The starting design is a 63-residue helical minibinder that lays its third helix, with some help from its second, against a mostly helical surface of the target, a core-binding (CB) domain-containing protein from Arthrobacter. All structures and outcomes described here are computed predictions, and none has been tested experimentally.

Target sequence: MTQIPVDQILTRYFSASAAGRHPATVERYRRVFDHLRLFLDREGHSTVSSDTAALLVLERQFEPEGAFERILGAEELVFALPRFLSAAWLLPDFHDRLAQISLVSRLVQWLCSRELVDSRWHRHAVMQTRAAAEKARRRATT

Starting design: MTEREERRAAYRRKFEGMTNEQMIAELEILIPKSNEEEDPEIAADLRMQIRVVFSILRENMRQ

On the binder's third helix, Phe54 rests against target Leu55, Leu58, Glu59 and Phe62, while binder Ile31, Arg47, Ile50 and Arg51 gather around that same Phe62. Further along, binder Leu57 and Met61 cover target Leu55, binder Arg58 hydrogen-bonds to the backbone of target Ile71, and binder Arg62 forms a salt bridge with target Glu76. Each design below is made from, and compared with, the best so far, called the working design.

R51L/R58Q/R62G reduces predicted binding and is not kept. The replacements remove the arginines that meet target Phe62, Ile71, Leu72 and Glu76, and the binder can no longer be placed reliably. Lost reach and positive charge may both matter, but the effects cannot be separated.

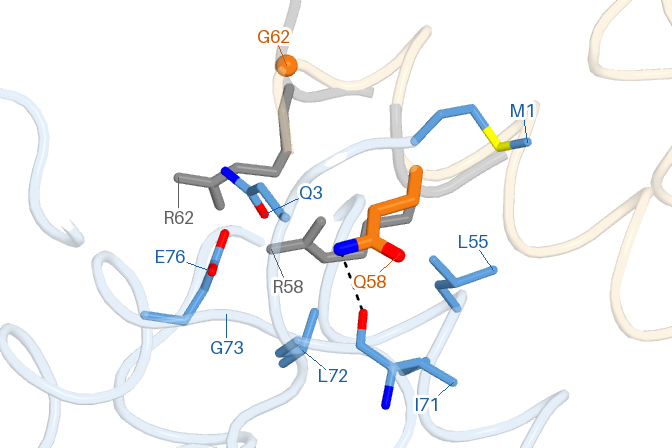
R58Q and R62G near target Gln3, Ile71, Leu72 and Glu76, with old side chains in gray, new ones in orange and target residues in blue. Here and below, any dashes link polar atoms that lie close in one sampled model; the text goes by what most predictions agree on, which may be fewer bonds.

N35H/I50V gives a large predicted gain and becomes the working design. On the binder's second helix, Asn35 only grazes the target, whereas His35 hydrogen-bonds to the backbone of target Gln61 and lies against Phe62. Binder Val50 keeps the isoleucine's contact with that phenylalanine. The histidine ring, able both to pack and to hydrogen-bond, is the likelier contributor, although it is not tested alone.

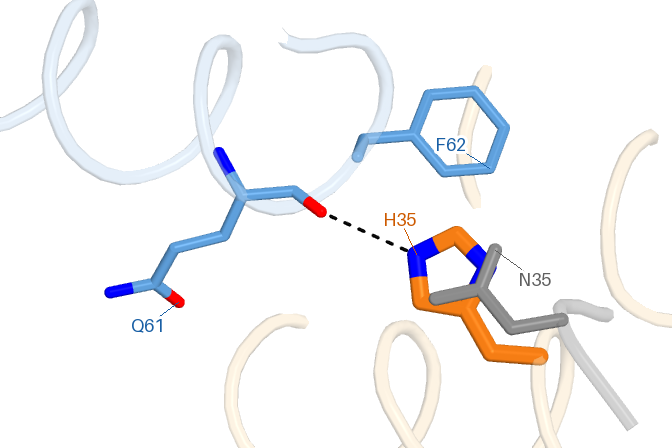
N35H beside target Gln61 and Phe62.

L57V improves predicted binding and is carried forward. The smaller side chain on the third helix still meets target Leu55, while binder Met61 loses its contact with that leucine. These contacts do not explain the gain.

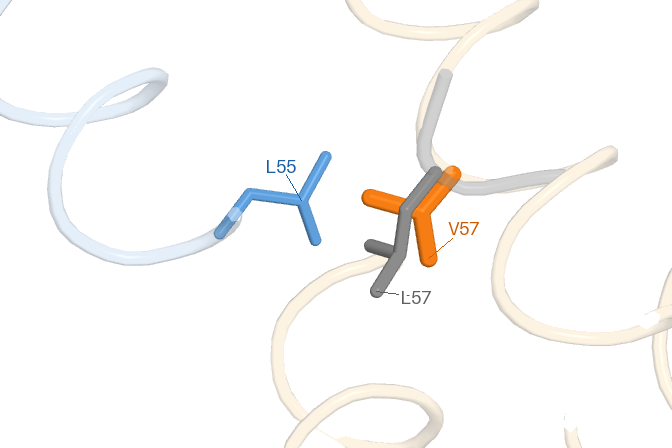
L57V beside target Leu55.

R47F/R51K/R62K is predicted to destabilize the complex greatly. In the working design, binder Arg47 and Arg51 flank target Phe62, with Arg51 also forming salt bridges to target Glu59 and Glu63, and binder Arg62 engages target Gln3 and Glu76. The variant has no dependable placement. Lysine keeps the charge, so arginine's flat, hydrogen-bonding tip may matter, or the new phenylalanine may fit poorly.

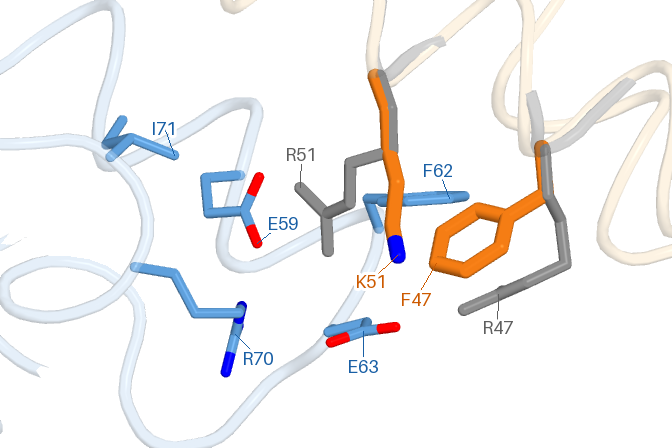
R51K and R47F, laid onto the earlier pose, near target Glu59, Phe62 and Glu63.

With M61L, the binder is less likely to bind, by the model. Near the end of the third helix, Met61 touches target Asp51 and Thr52, whereas leucine reaches only Asp51. The longer, more flexible methionine probably follows this surface better, and it stays.

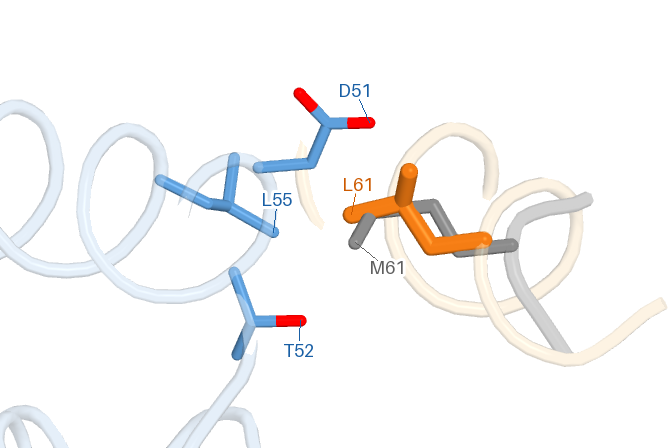
M61L beside target Asp51, Thr52 and Leu55.

I31Y produces a large predicted loss. Binder Ile31, on the second helix, nestles among target Leu58, Gln61 and Phe62, and with tyrosine there the model settles on no clear arrangement. This single replacement suggests that the site suits a compact aliphatic group better than a long, polar-tipped ring.

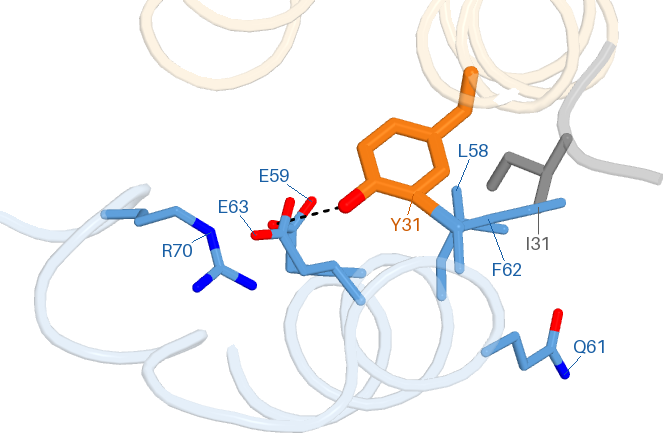
I31Y among target Leu58, Gln61, Phe62 and their neighbors.

I31Y/H35Y/F54M sharply reduces predicted binding. All three original binder residues contact target Phe62, and His35 also bonds to the target backbone; the variant's position is too uncertain to assign contacts. Since I31Y is damaging by itself, little can be inferred about the other replacements.

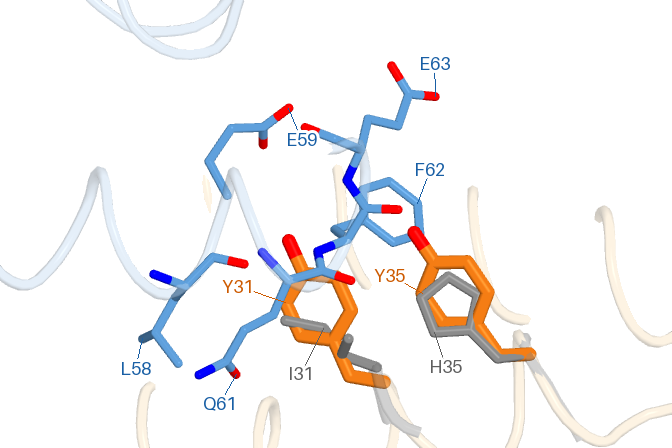
I31Y and H35Y, laid onto the earlier pose, near target Leu58, Gln61 and Phe62.

F54L/V57L/R58E is predicted to destabilize the complex strongly. Binder Leu54 only skims the patch that phenylalanine covered, and binder Ile31 loses target Leu58. Binder Glu58 lies against target Leu55 without arginine's hydrogen bonds to the backbone of target Arg70 and Ile71, as expected of a carboxylate, which cannot donate to carbonyls. V57L keeps the Leu55 contact but undoes an earlier gain, so each replacement may contribute.

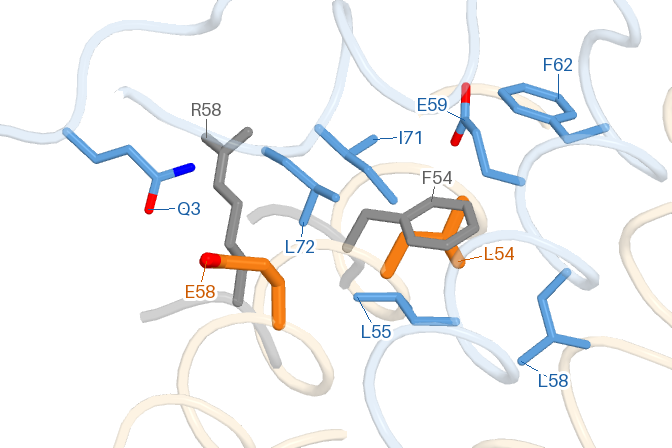
R58E and F54L near target Leu55, Leu58, Phe62 and Ile71.

H35F/R62K brings a large predicted loss. Binder Phe35 still meets target Phe62 but cannot make histidine's hydrogen bond to the Gln61 backbone. Binder Lys62 stays against target Gln3, yet lacks both the hydrogen bond to it and the salt bridge to target Glu76. Packing survives at both sites, which points to the polar interactions as the cause.

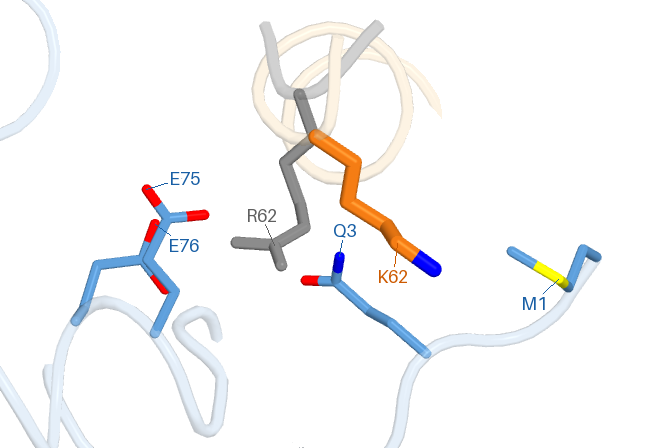
R62K near target Met1, Gln3, Glu75 and Glu76.

H35Y/F54V makes the design much less likely to bind, by the model. No trustworthy complex emerges. Tyrosine may be unable to reproduce histidine's bond to target Gln61, and valine may be too short to cover the patch around target Leu55 and Glu59; either could account for the result.

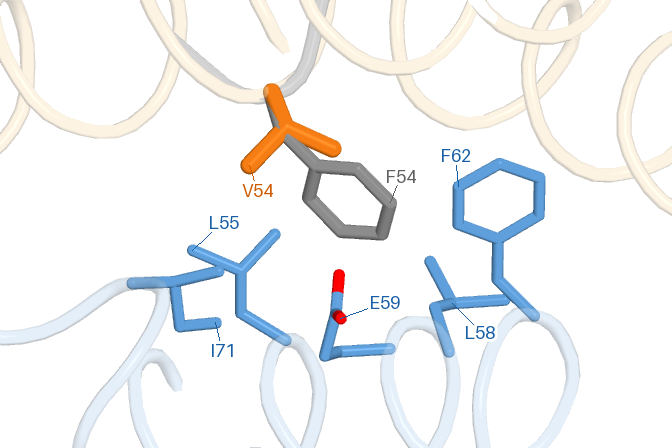
F54V, laid onto the earlier pose, near target Leu55, Leu58, Glu59 and Phe62.

For R47M/R51Q/R58L, predicted binding is greatly reduced. The binder's placement becomes uncertain once uncharged residues replace the arginines that flank target Phe62, pair with Glu59 and Glu63, and bond to the Arg70 and Ile71 backbone. Packing alone seems a poor substitute along this partly acidic stretch of the target.

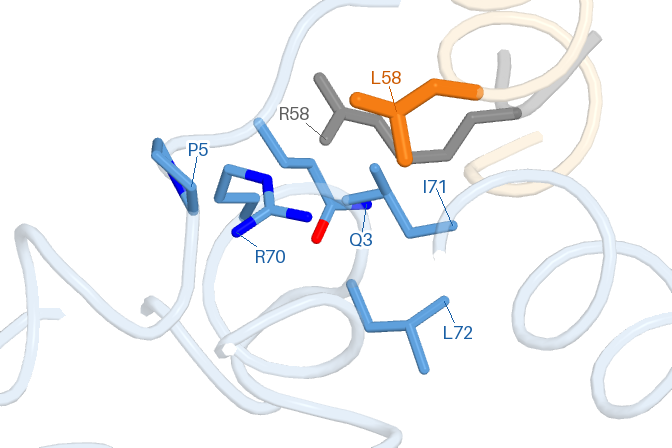
R58L near target Gln3, Arg70, Ile71 and Leu72.

K14V/I24T/F54I is predicted to stabilize the complex, and all three replacements enter the working design. Binder Ile54 keeps target Leu55 and Glu59, gives up Leu58 and Phe62, and gains Ile71, while binder Met61 regains target Leu55. Binder position 14, on the first helix, has no lasting target contact, and position 24, on the second, only brushes target Leu58 before and after. Repacking around the branched isoleucine is therefore a plausible explanation, though it is not isolated.

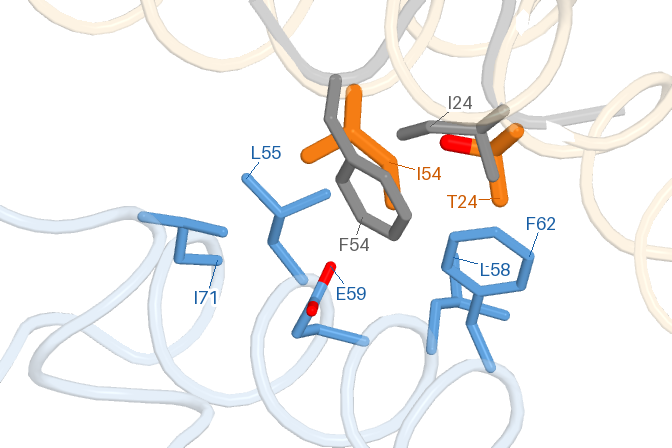
F54I and I24T near target Leu55, Leu58, Glu59, Phe62 and Ile71.

A9I/R13A leaves predicted binding essentially unchanged and is not adopted. Both positions lie on the binder's first helix, and neither makes a persistent contact with the target in either form.

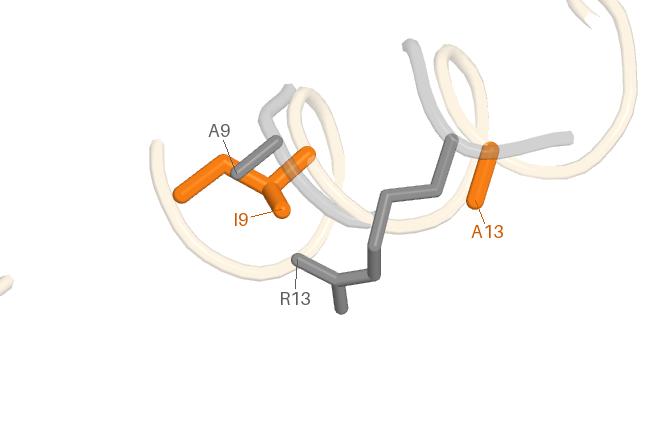
A9I and R13A, with no target residue close enough to be drawn.

With E28H, predicted binding is about the same, and the working design stands. Glutamate and histidine at this second-helix position both just graze target Leu58, which probably makes their difference in charge and shape unimportant.

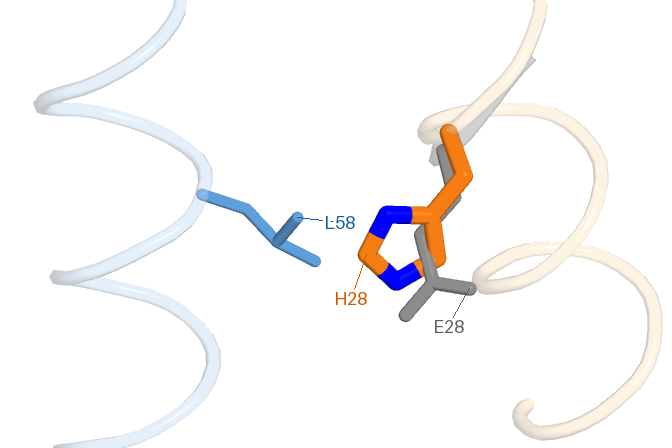
E28H beside target Leu58.

E59D/M61R results in a large predicted loss. Binder Arg61 makes a salt bridge and a backbone hydrogen bond with target Asp51 but gives up methionine's packing against Thr52 and Leu55. Binder Asp59 comes only into glancing contact with target Thr2. Meanwhile, binder Arg58 loses its hold on target Gln3, Leu72 and Glu76, its partners in the working design. The new ion pair apparently does not repay the contacts lost around it.

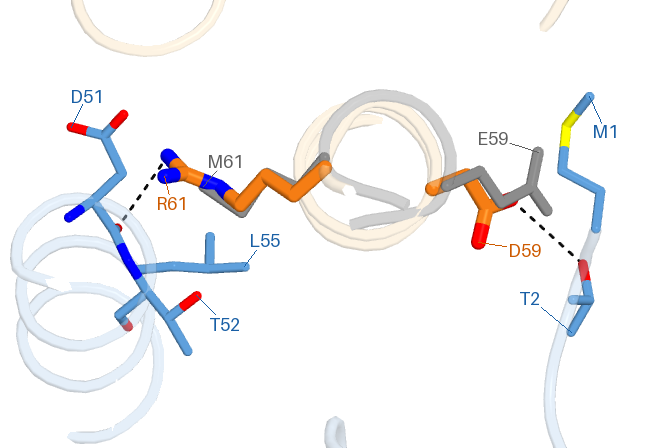
M61R and E59D near target Thr2, Asp51, Thr52 and Leu55.

R47L/I54F is predicted to destabilize the complex severely. It replaces the arginine lying against target Phe62 and the isoleucine meeting target Leu55, Glu59 and Ile71, and leaves the binding mode unresolved. Because earlier working designs accommodate binder Phe54, losing Arg47 may be the larger problem, although the reversion may add to it.

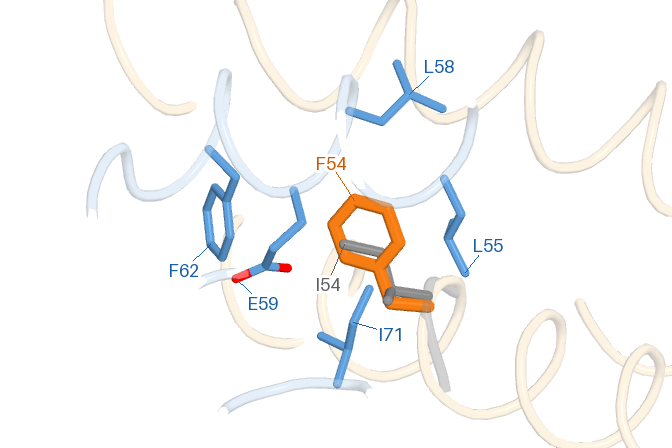
I54F, laid onto the earlier pose, near target Leu55, Glu59, Phe62 and Ile71.

H35V/R58M greatly reduces predicted binding. Binder Val35 scarcely reaches target Gln61 and loses both the backbone bond and the Phe62 contact. Binder Met58 lies against target Leu55 and Leu72 but cannot reproduce arginine's polar links to Gln3 and Glu76. Binder Arg62 takes over the salt bridge to target Glu76, and binder Ile54 loses target Glu59. Here too, hydrophobic contact seems not to compensate for lost hydrogen bonds.

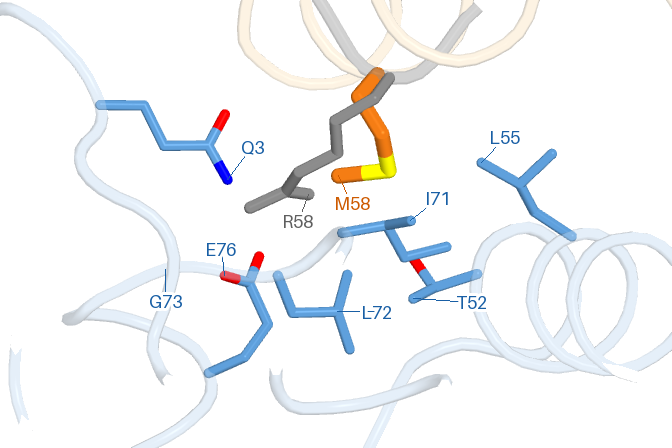
R58M near target Gln3, Leu55, Leu72 and Glu76.

R58A/R62E yields a design that is less likely to bind, by the model. Binder Ala58 is too short for arginine's contacts with target Gln3, Leu72 and Glu76, and only brushes Leu55 and Ile71; binder Ile54 also loses target Leu55. Binder Glu62 still touches target Gln3, but its negative charge may be unwelcome in the region of target Glu76.

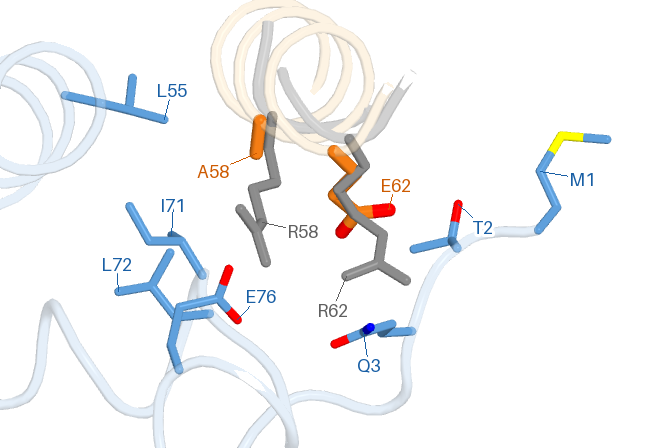
R58A and R62E near target Gln3, Leu55, Ile71, Leu72 and Glu76.

The best design overall carries K14V/I24T/N35H/I50V/F54I/L57V. Its predicted binding is greatly improved over the start, and its interface is modelled with confidence.

Final design: MTEREERRAAYRRVFEGMTNEQMTAELEILIPKSHEEEDPEIAADLRMQVRVVISIVRENMRQ

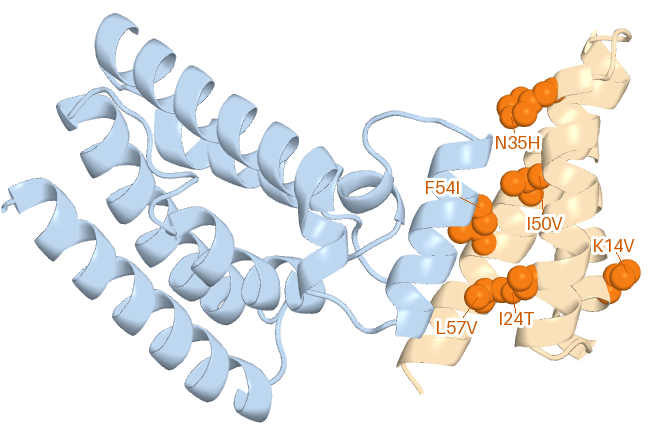
The whole final complex, with the target in pale blue, the binder in pale orange and side chains that differ from the start as orange spheres.

The predictions favor a binder that encloses target Phe62 and covers the neighboring Leu55 and Leu58 with aliphatic side chains. Binder Leu27, Ile31, Val50, Ile54 and Val57 supply that compact surface, and a flexible Met61 extends it to target Asp51 and Thr52. Around it, the favored residues combine packing with polar bonding: binder His35 reaches the backbone of target Gln61, binder Arg51 pairs with target Glu59 and Glu63 despite the like charge of nearby Arg70, and binder Arg58 engages target Gln3 and Glu76. Binder Arg47 and Arg62 add contacts with target Phe62 and Gln3, respectively.

On the binder, the predictions argue most directly against tyrosine at position 31 and leucine at 57 or 61. Every design that replaces His35 or an interface arginine also shows a predicted loss, although each of those carries several replacements. The changes tried at positions 9, 13 and 28, away from the target or at the rim of the interface, make little difference.